# Side-chain replacements in a nanobody designed against human COQ4

The target was human COQ4, a mitochondrial protein of ubiquinone biosynthesis: SDGAGPLYSHHLPTSPLQKGLLAAGSAAMALYNPYRHDMVAVLGETTGHRTLKVLRDQMRRDPEGAQILQERPRISTSTLDLGKLQSLPEGSLGREYLRFLDVNRVSPDTRAPTRFVDDEELAYVIQRYREVHDMLHTLLGMPTNILGEIVVKWFEAVQTGLPMCILGAFFGPIRLGAQSLQVLVSELIPWAVQNGRRAPCVLNLYYERRWEQSLRALREELGITAPPMHVQGLA

The starting binder was a nanobody of 121 residues: EVQLVESGGGLVQAGGSLRLSCAASGFTFSFYDMDWYRQAPGKQRVVVASIYTGGSTKYSNSVKGRFTISRDNAKNTVYLQMNSLKPEDTAVYYCAAARNTYWSGWGEDYWGQGTQVTVSS

The two are predicted to dock like this:
């Protein structure tokens, strides 16, 4: 090495060939075992460079997005004041985010640090996307069951263009039964795509400054419409 | 039994004021966003003012600056102070309540019976 430190904590530099192999391997492993969330992360990091640049550039042009890039807020168990969120009024973003986490038994922490993105700022962008993913479930009213995750992936694919979101959106339905697949194709995908096109870029939202905002008011601000049905009751 | 009971409507001359009240019972008032709607003759019911659980407010453009929504959680009551009334404000005014959770909040859970407001020219 030439004495330079890593571009950021946990960075693992890789050649373009190594990135290709990691992308192919991680895609295959994620298709084979969809619970390999570590493989989805590798796929996103090795295939997303161009798209992450586009996302970063549009964040720079948005006043709120630029503030996020400058301040680098984090959403994790170590940065969240869960007691404060629990004290917020019913129906606020923060209170409903906690309700989402409790009902779906999920945690705000990410599983692995970002490793394979060769730009410090772009590494923050993909990390921010991962950290706000559950906020997108909360905004869209989607549970974490298989169908709900696929619907969110369609929204994310439209919003971000990330290759991992596009692949998840197209290949995730392989795990669905016939009834869920019919509902997904006829009702939920059109809804997710319409909302993804209508809403401003959700990465530009500084969620940590909006905990006290009514979720209803935020959805109205973003133009997010009612889902055509309650996905929680569908397996 | 859930009840939303509006009061304070009536006949008033243009430029005048009225204060509408909506007394709520049968649910935990502080958990609900409260809205005022109005329905003019031959038209669809539309929202005119909203007050969220945290106290922030929203107004339609037609009433901004003239109407003020407020709530008193201790009295389970939401108010609509209507100033500088115009004949166009003539309508039946409805109180509505909605509980906002991450899987809901796009519609109203409860409605009042309405109170008539008539503004003469």
């Amino acid at each position: 090495s030439d004495g330079a430190g890593p571009l950021y904590s946990h960075h693992l530099p890789t050649s373009p060939l190594q990135k290709g192999l990691l992308a192919a391997g991680s895609a295959a492993m994620a298709l084979y075992n969809p619970y390999r969330h570590d493989m989805v992360a590798v796929l996103g990091e090795t295939t997303g460079h161009r798209t992450l640049k586009v996302l970063r550039d549009q964040m720079r042009r948005d006043p709120e997005g630029a503030q996020i890039l400058q301040e680098r807020p984090r959403i994790s168990t170590s940065t969240l004041d869960l007691g404060k969120l629990q004290s917020l009024p019913e129906g606020s973003l923060g209170r409903e985010y906690l309700r989402f986490l409790d009902v779906n038994r999920v945690s705000p922490d990410t599983r692995a640090p970002t490793r394979f993105v060769d730009d410090e700022e772009l590494a923050y962008v993909i990390q921010r996307y991962r950290e706000v993913h559950d906020m997108l479930h909360t905004l869209l009213g989607m549970p974490t069951n298989i169908l709900g995750e696929i619907v969110v992936k369609w929204f994310e694919a439209v919003q971000t263009g990330l290759p991992m979101c596009i692949l998840g959106a197209f290949f995730g339905p392989i795990r669905l039964g016939a009834q869920s697949l019919q509902v997904l194709v006829s009702e939920l995908i059109p809804w997710a795509v319409q909302n993804g096109r209508r809403a401003p870029c959700v990465l530009n939202l500084y969620y940590e400054r909006r905990w006290e905002q009514s979720l209803r008011a935020l959805r109205e601000e973003l133009g997010i419409t009612a889902p055509p049905m309650h996905v929680q009751g569908l397996a | 039994e859930v009840q939303l009971v509006e009061s304070g409507g009536g006949l008033v001359q243009a430029g005048g004021s009225l204060r509408l009240s909506c007394a709520a019972s049968g649910f935990t008032f502080s958990f609900y966003d409260m809205d005022w709607y109005r329905q003019a003759p031959g038209k669809q019911r539309v929202v005119v003012a909203s007050i969220y659980t945290g106290g922030s407010t929203k107004y339609s453009n037609s009433v901004k600056g003239r109407f003020t929504i407020s709530r008193d959680n201790a009295k389970n009551t939401v108010y609509l102070q209507m100033n500088s009334l115009k004949p166009e404000d003539t309508a039946v005014y409805y109180c509505a309540a909605a509980r906002n959770t991450y899987w809901s909040g796009w519609g109203e859970d409860y409605w009042g019976q309405g109170t008539q407001v008539t503004v003469s020219s």

The site combined helical and loop segments of the target, chiefly Pro89 to Asn104, His137 to Pro143 and Ser214 to His230. Target Arg216 formed salt bridges with binder Asp33, Asp35 and Glu108, while target Arg219 hydrogen-bonded to the backbone of CDR3, the nanobody's third binding loop. All structures and outcomes described here were predicted by computation, and none was measured in an assay. Residues are numbered sequentially along each chain, without an antibody scheme. Each step was compared with the reference, the best design up to that point.

1. Binder aspartate 33 in CDR1, a salt-bridge partner of target Arg216, was changed to asparagine. Predicted binding was greatly reduced, and the nanobody could not be placed with confidence. Asparagine has nearly the same shape but is neutral, which suggested that the negative charge mattered.

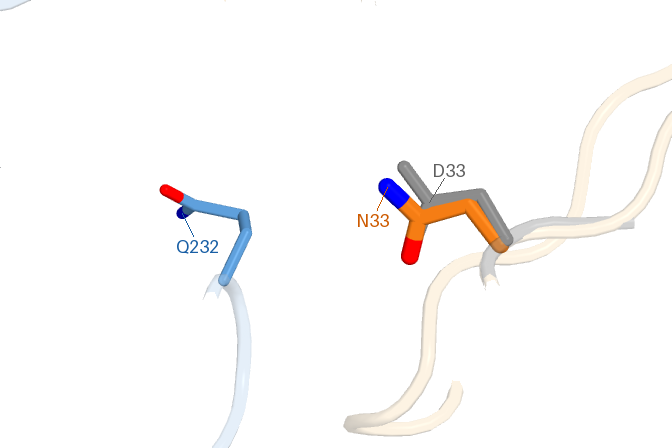
Aspartate 33 to asparagine, with the old side chain in gray, the new one in orange and target Gln232 in blue. The close-ups each come from a single predicted structure, whose polar contacts are dashed; the text goes by what most predictions agree on, which may be fewer bonds.

2. Binder tyrosine 102 in CDR3 was changed to phenylalanine. The tyrosine lay against target Arg99, Phe100, Thr138 and Gly141, hydrogen-bonding to Asn104 and Gln232 through its side chain and to Glu96 and Arg219 through its backbone. The replacement was predicted to be severely damaging and gave no reliable model of the complex. Only the hydroxyl had been removed, so its hydrogen bonding was probably important.

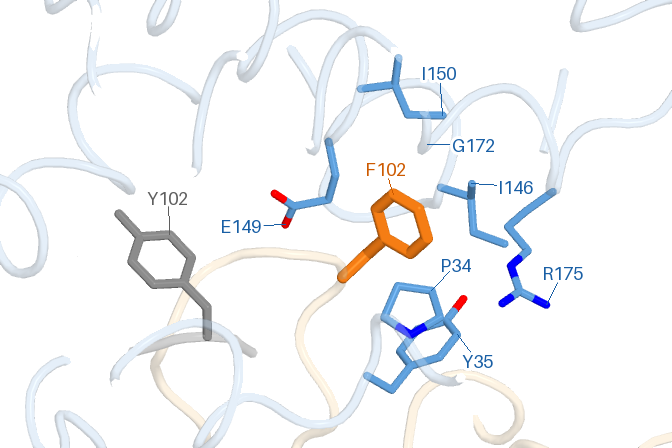
Tyrosine 102 to phenylalanine, with target residues including Pro34, Tyr35, Ile146 and Glu149.

3. Binder tyrosine 102, with the same contacts, was next changed to serine. Predicted binding was again sharply reduced, and the binding geometry was uncertain. Serine has a hydroxyl, but presumably could neither reach the tyrosine's polar partners nor fill the space left by the ring.

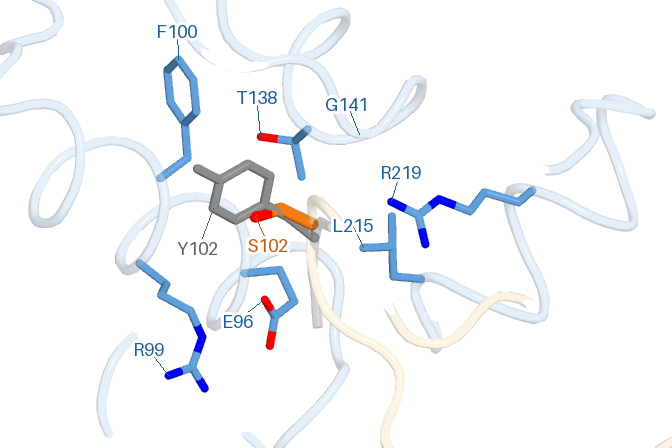
Tyrosine 102 to serine, with target residues including Glu96, Phe100, Thr138 and Arg219.

4. Binder asparagine 100 in CDR3 was changed to aspartate. The asparagine hydrogen-bonded to the backbone of target Gly91 and rested against Leu215 and Arg216. Predicted binding improved, and this variant became the reference. Asp100 kept the packing and exchanged the hydrogen bond for a salt bridge with target Arg219, a likely benefit on this arginine-bearing surface. Elsewhere, binder Asp33 gained a hydrogen bond to target Ser214, while binder Thr53 lost its bond to the backbone of target Glu90.

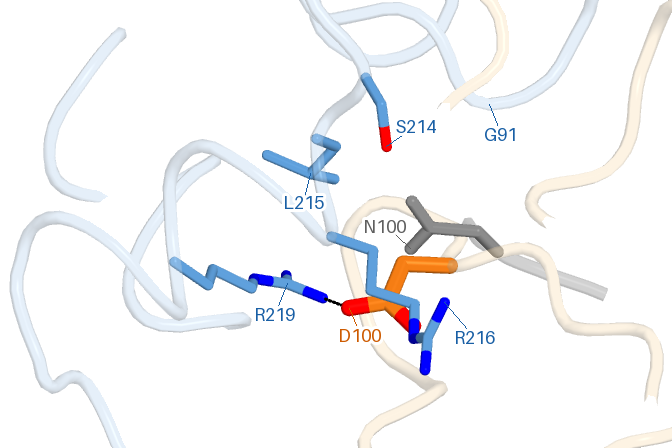
Asparagine 100 to aspartate, with target Gly91, Ser214, Leu215, Arg216 and Arg219.

5. Binder tyrosine 102 was changed to threonine. In the new reference, its side chain contacted target Phe100, Val103, His137, Thr138, Gly141 and Met142 and hydrogen-bonded to Asn104. The step was predicted to be highly damaging, leaving no dependable arrangement of the two proteins. A short, branched alcohol apparently could not stand in for the long aromatic side chain.

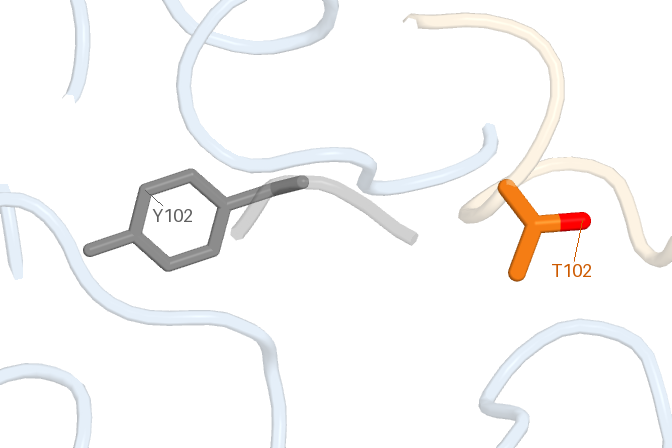
Tyrosine 102 to threonine, with no target residue near enough to be drawn.

6. Binder arginine 99 in CDR3, which lay against target Glu90 and Gly91 and formed a salt bridge with Glu90, was changed to serine. A large reduction in predicted binding followed, and new contacts could not be assigned. Serine probably lacked both the charge and the length needed to engage the glutamate.

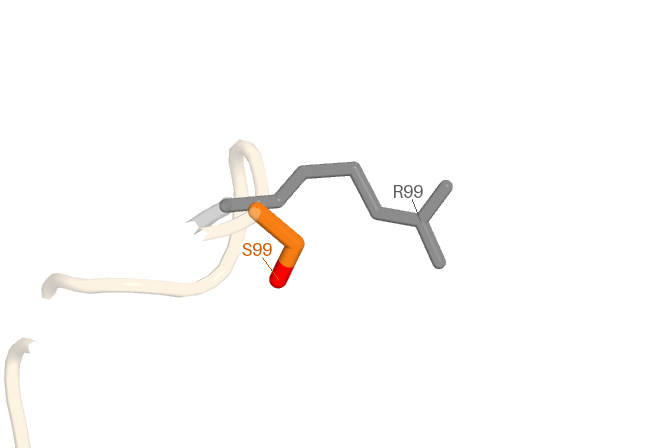
Binder arginine 99 to serine, with no target residue within drawing distance.

7. Binder aspartate 100, paired with target Arg219 and touching Leu215 and Arg216, was changed to glutamate. Predicted binding was strongly reduced, and the nanobody's position was poorly defined. Since the charge was conserved, the extra methylene group may have misplaced the carboxylate or crowded a space that accommodated the shorter aspartate and asparagine.

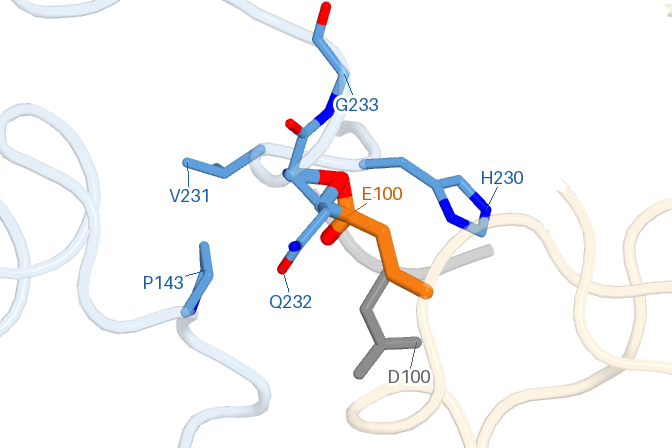
Aspartate 100 to glutamate, with target Pro143 and His230 to Gly233.

8. Binder tryptophan 103 in CDR3, which leaned on target Arg99 and Val103, was changed to tyrosine. This replacement was predicted to be advantageous and was carried forward alongside Asp100. Tyr103 retained the contact with target Arg99 but lost that with Val103. A less bulky side chain may have fitted more easily, although the contacts did not explain the gain.

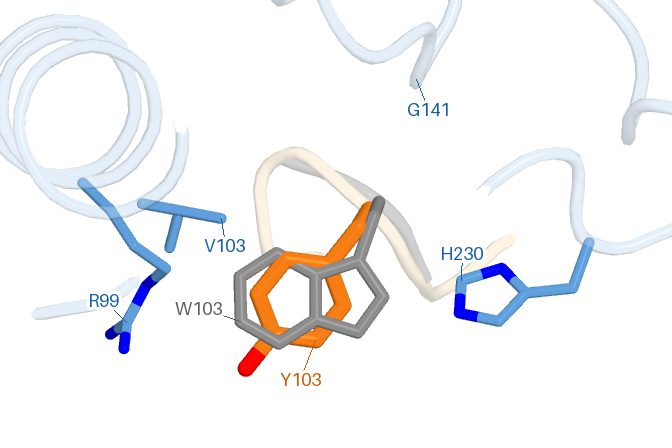
Tryptophan 103 to tyrosine, with target Arg99, Val103, Gly141 and His230.

9. Binder tyrosine 102 was changed to asparagine. The tyrosine now sat among target Glu96, Phe100, Val103, Thr138, Gly141 and Met142, still hydrogen-bonded to Asn104. Predicted binding was greatly reduced, and no trustworthy complex emerged. An amide can form hydrogen bonds but offers little packing surface. Together with the earlier replacements, this implied that the position needed both the ring and the hydroxyl at its tip.

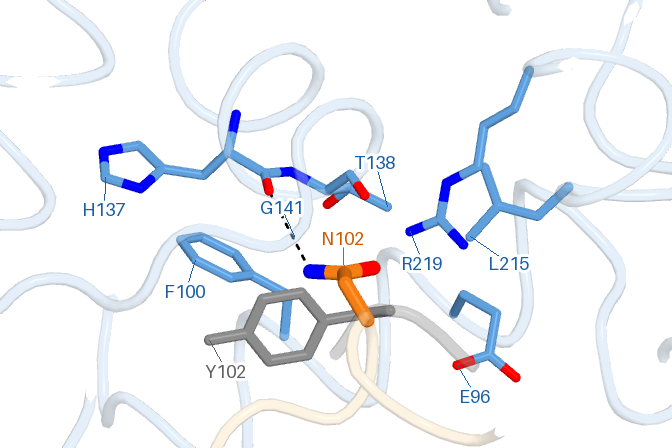
Tyrosine 102 to asparagine, with target residues including Glu96, Phe100, His137 and Thr138.

10. Binder threonine 53 in CDR2, which only grazed target Ser214, was changed to arginine. The change was predicted to be very damaging, and the mode of binding was left unresolved. Losing so faint a contact could hardly account for this. More plausibly, a long, positively charged side chain was difficult to accommodate here.

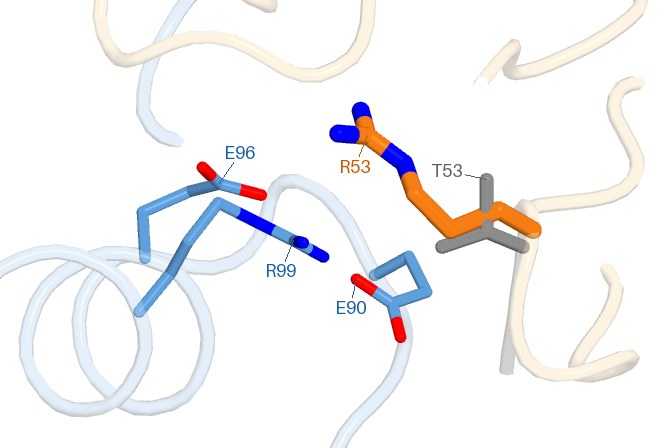
Threonine 53 to arginine, with target Glu90, Glu96 and Arg99.

11. Binder alanine 98 in CDR3, in contact with target Arg216, was changed to glutamate. Predicted binding was severely reduced, and the model was too uncertain to define an interface. An acid near an arginine might seem favorable, but Arg216 already had acidic partners on the binder. The larger glutamate may have crowded or repelled them.

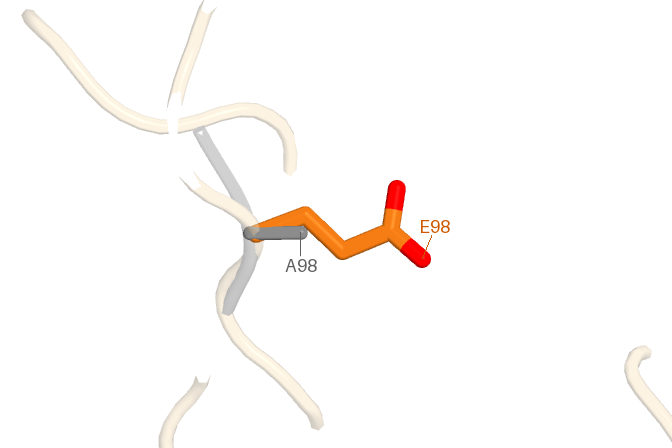
Alanine 98 to glutamate, with no target residue close enough to appear.

12. Binder phenylalanine 31 in CDR1, which rested on target Pro89 and Glu90, was changed to threonine. Predicted binding was improved, and Thr31 joined Asp100 and Tyr103 in the reference. The threonine only brushed the same target residues, and binder Thr101 lost its contact with target Glu96, so the contacts offered no clear explanation. A small polar group may have suited this charged loop better than a hydrophobic ring.

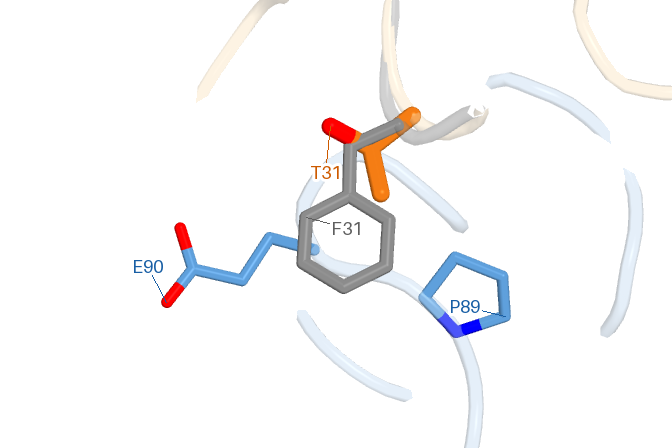
Phenylalanine 31 to threonine, with target Pro89 and Glu90.

13. Binder tryptophan 106 in CDR3 was changed to threonine. The indole spread across target Arg219 and Ile224 to Pro227, hydrogen-bonding to the backbone of Ile224. The replacement was predicted to be strongly damaging. Thr106 made only marginal contact with target Ile224 and Ala226. Gains elsewhere, including a hydrogen bond from binder Tyr103 to target Gln232, apparently could not make up for the indole's broad surface and hydrogen bond.

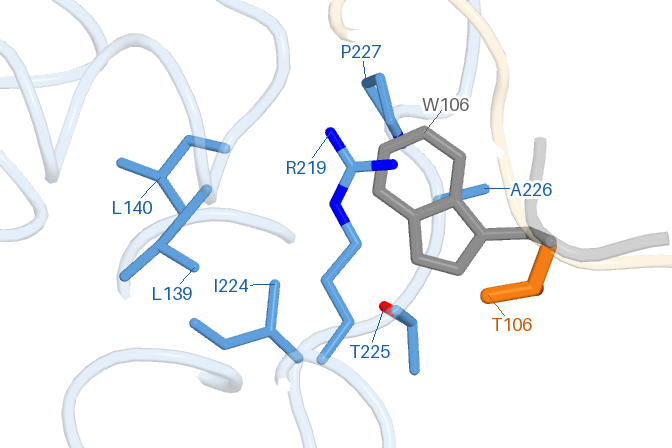
Tryptophan 106 to threonine, with target Leu139, Leu140, Arg219 and Ile224 to Pro227.

14. Binder tyrosine 103, lying against target Arg99, was changed to glutamine. Predicted binding was essentially unchanged, and the reference kept its tyrosine. Gln103 left target Arg99, touched Gly141, and hydrogen-bonded to the Gly141 backbone and to Gln232. Meanwhile, binder Tyr102 gained contact with target Arg99. The new interactions seemed roughly to balance the lost aromatic packing.

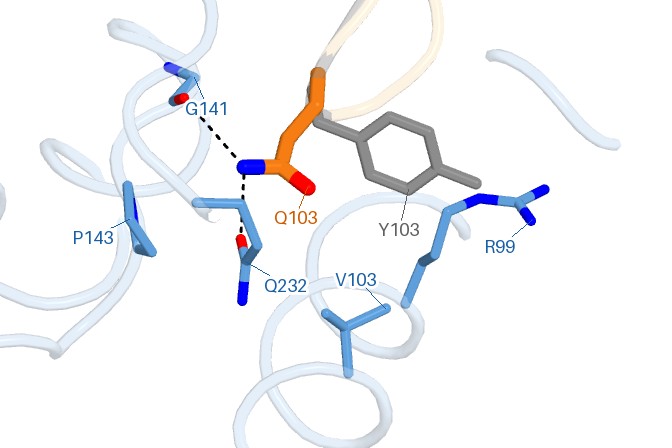
Tyrosine 103 to glutamine, with target Arg99, Val103, Gly141, Pro143 and Gln232.

The best design overall came from step 12 and combined phenylalanine 31 to threonine, asparagine 100 to aspartate and tryptophan 103 to tyrosine. Its predicted binding was greatly improved over the start, and its interface was modelled with confidence.

Its sequence was: EVQLVESGGGLVQAGGSLRLSCAASGFTFSTYDMDWYRQAPGKQRVVVASIYTGGSTKYSNSVKGRFTISRDNAKNTVYLQMNSLKPEDTAVYYCAAARDTYYSGWGEDYWGQGTQVTVSS

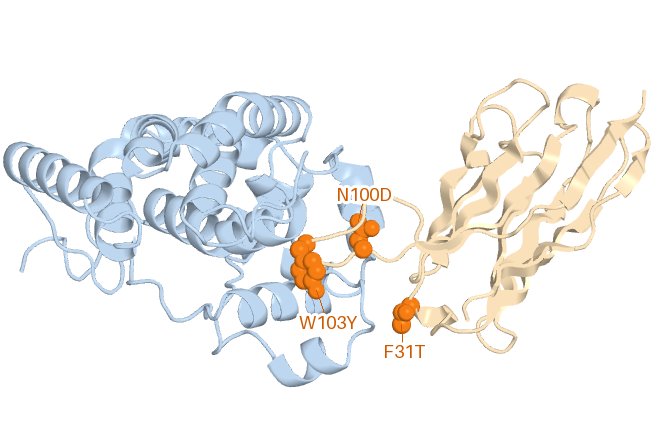
The whole final complex, with the target in pale blue, the binder in pale orange and the side chains that differ from the start as orange spheres.

The predictions favored a binder with two aromatic anchors in CDR3. Position 102 called for tyrosine, with its ring against target Phe100, Thr138 and Gly141 and its hydroxyl bonded to Asn104. Position 106 favored a broad tryptophan covering target Ile224 to Pro227. Around these anchors, they favored complementary charges of suitable length: binder Asp33 facing target Arg216, binder Asp100 facing target Arg219, and binder Arg99 facing target Glu90. Binder Asp35, Tyr52 and Glu108, and the backbones of Thr101 and Ser104, also formed part of the interface, but these positions were not varied.

There was more freedom at binder position 31, where threonine was preferred to phenylalanine, and at 103, where tyrosine was preferred to tryptophan and glutamine was tolerated in place of tyrosine. The predictions argued against removing the ring or hydroxyl at 102, shrinking 106, neutralizing 33 or 99, lengthening the acid at 100, and putting a larger charged side chain in place of the small Thr53 or Ala98.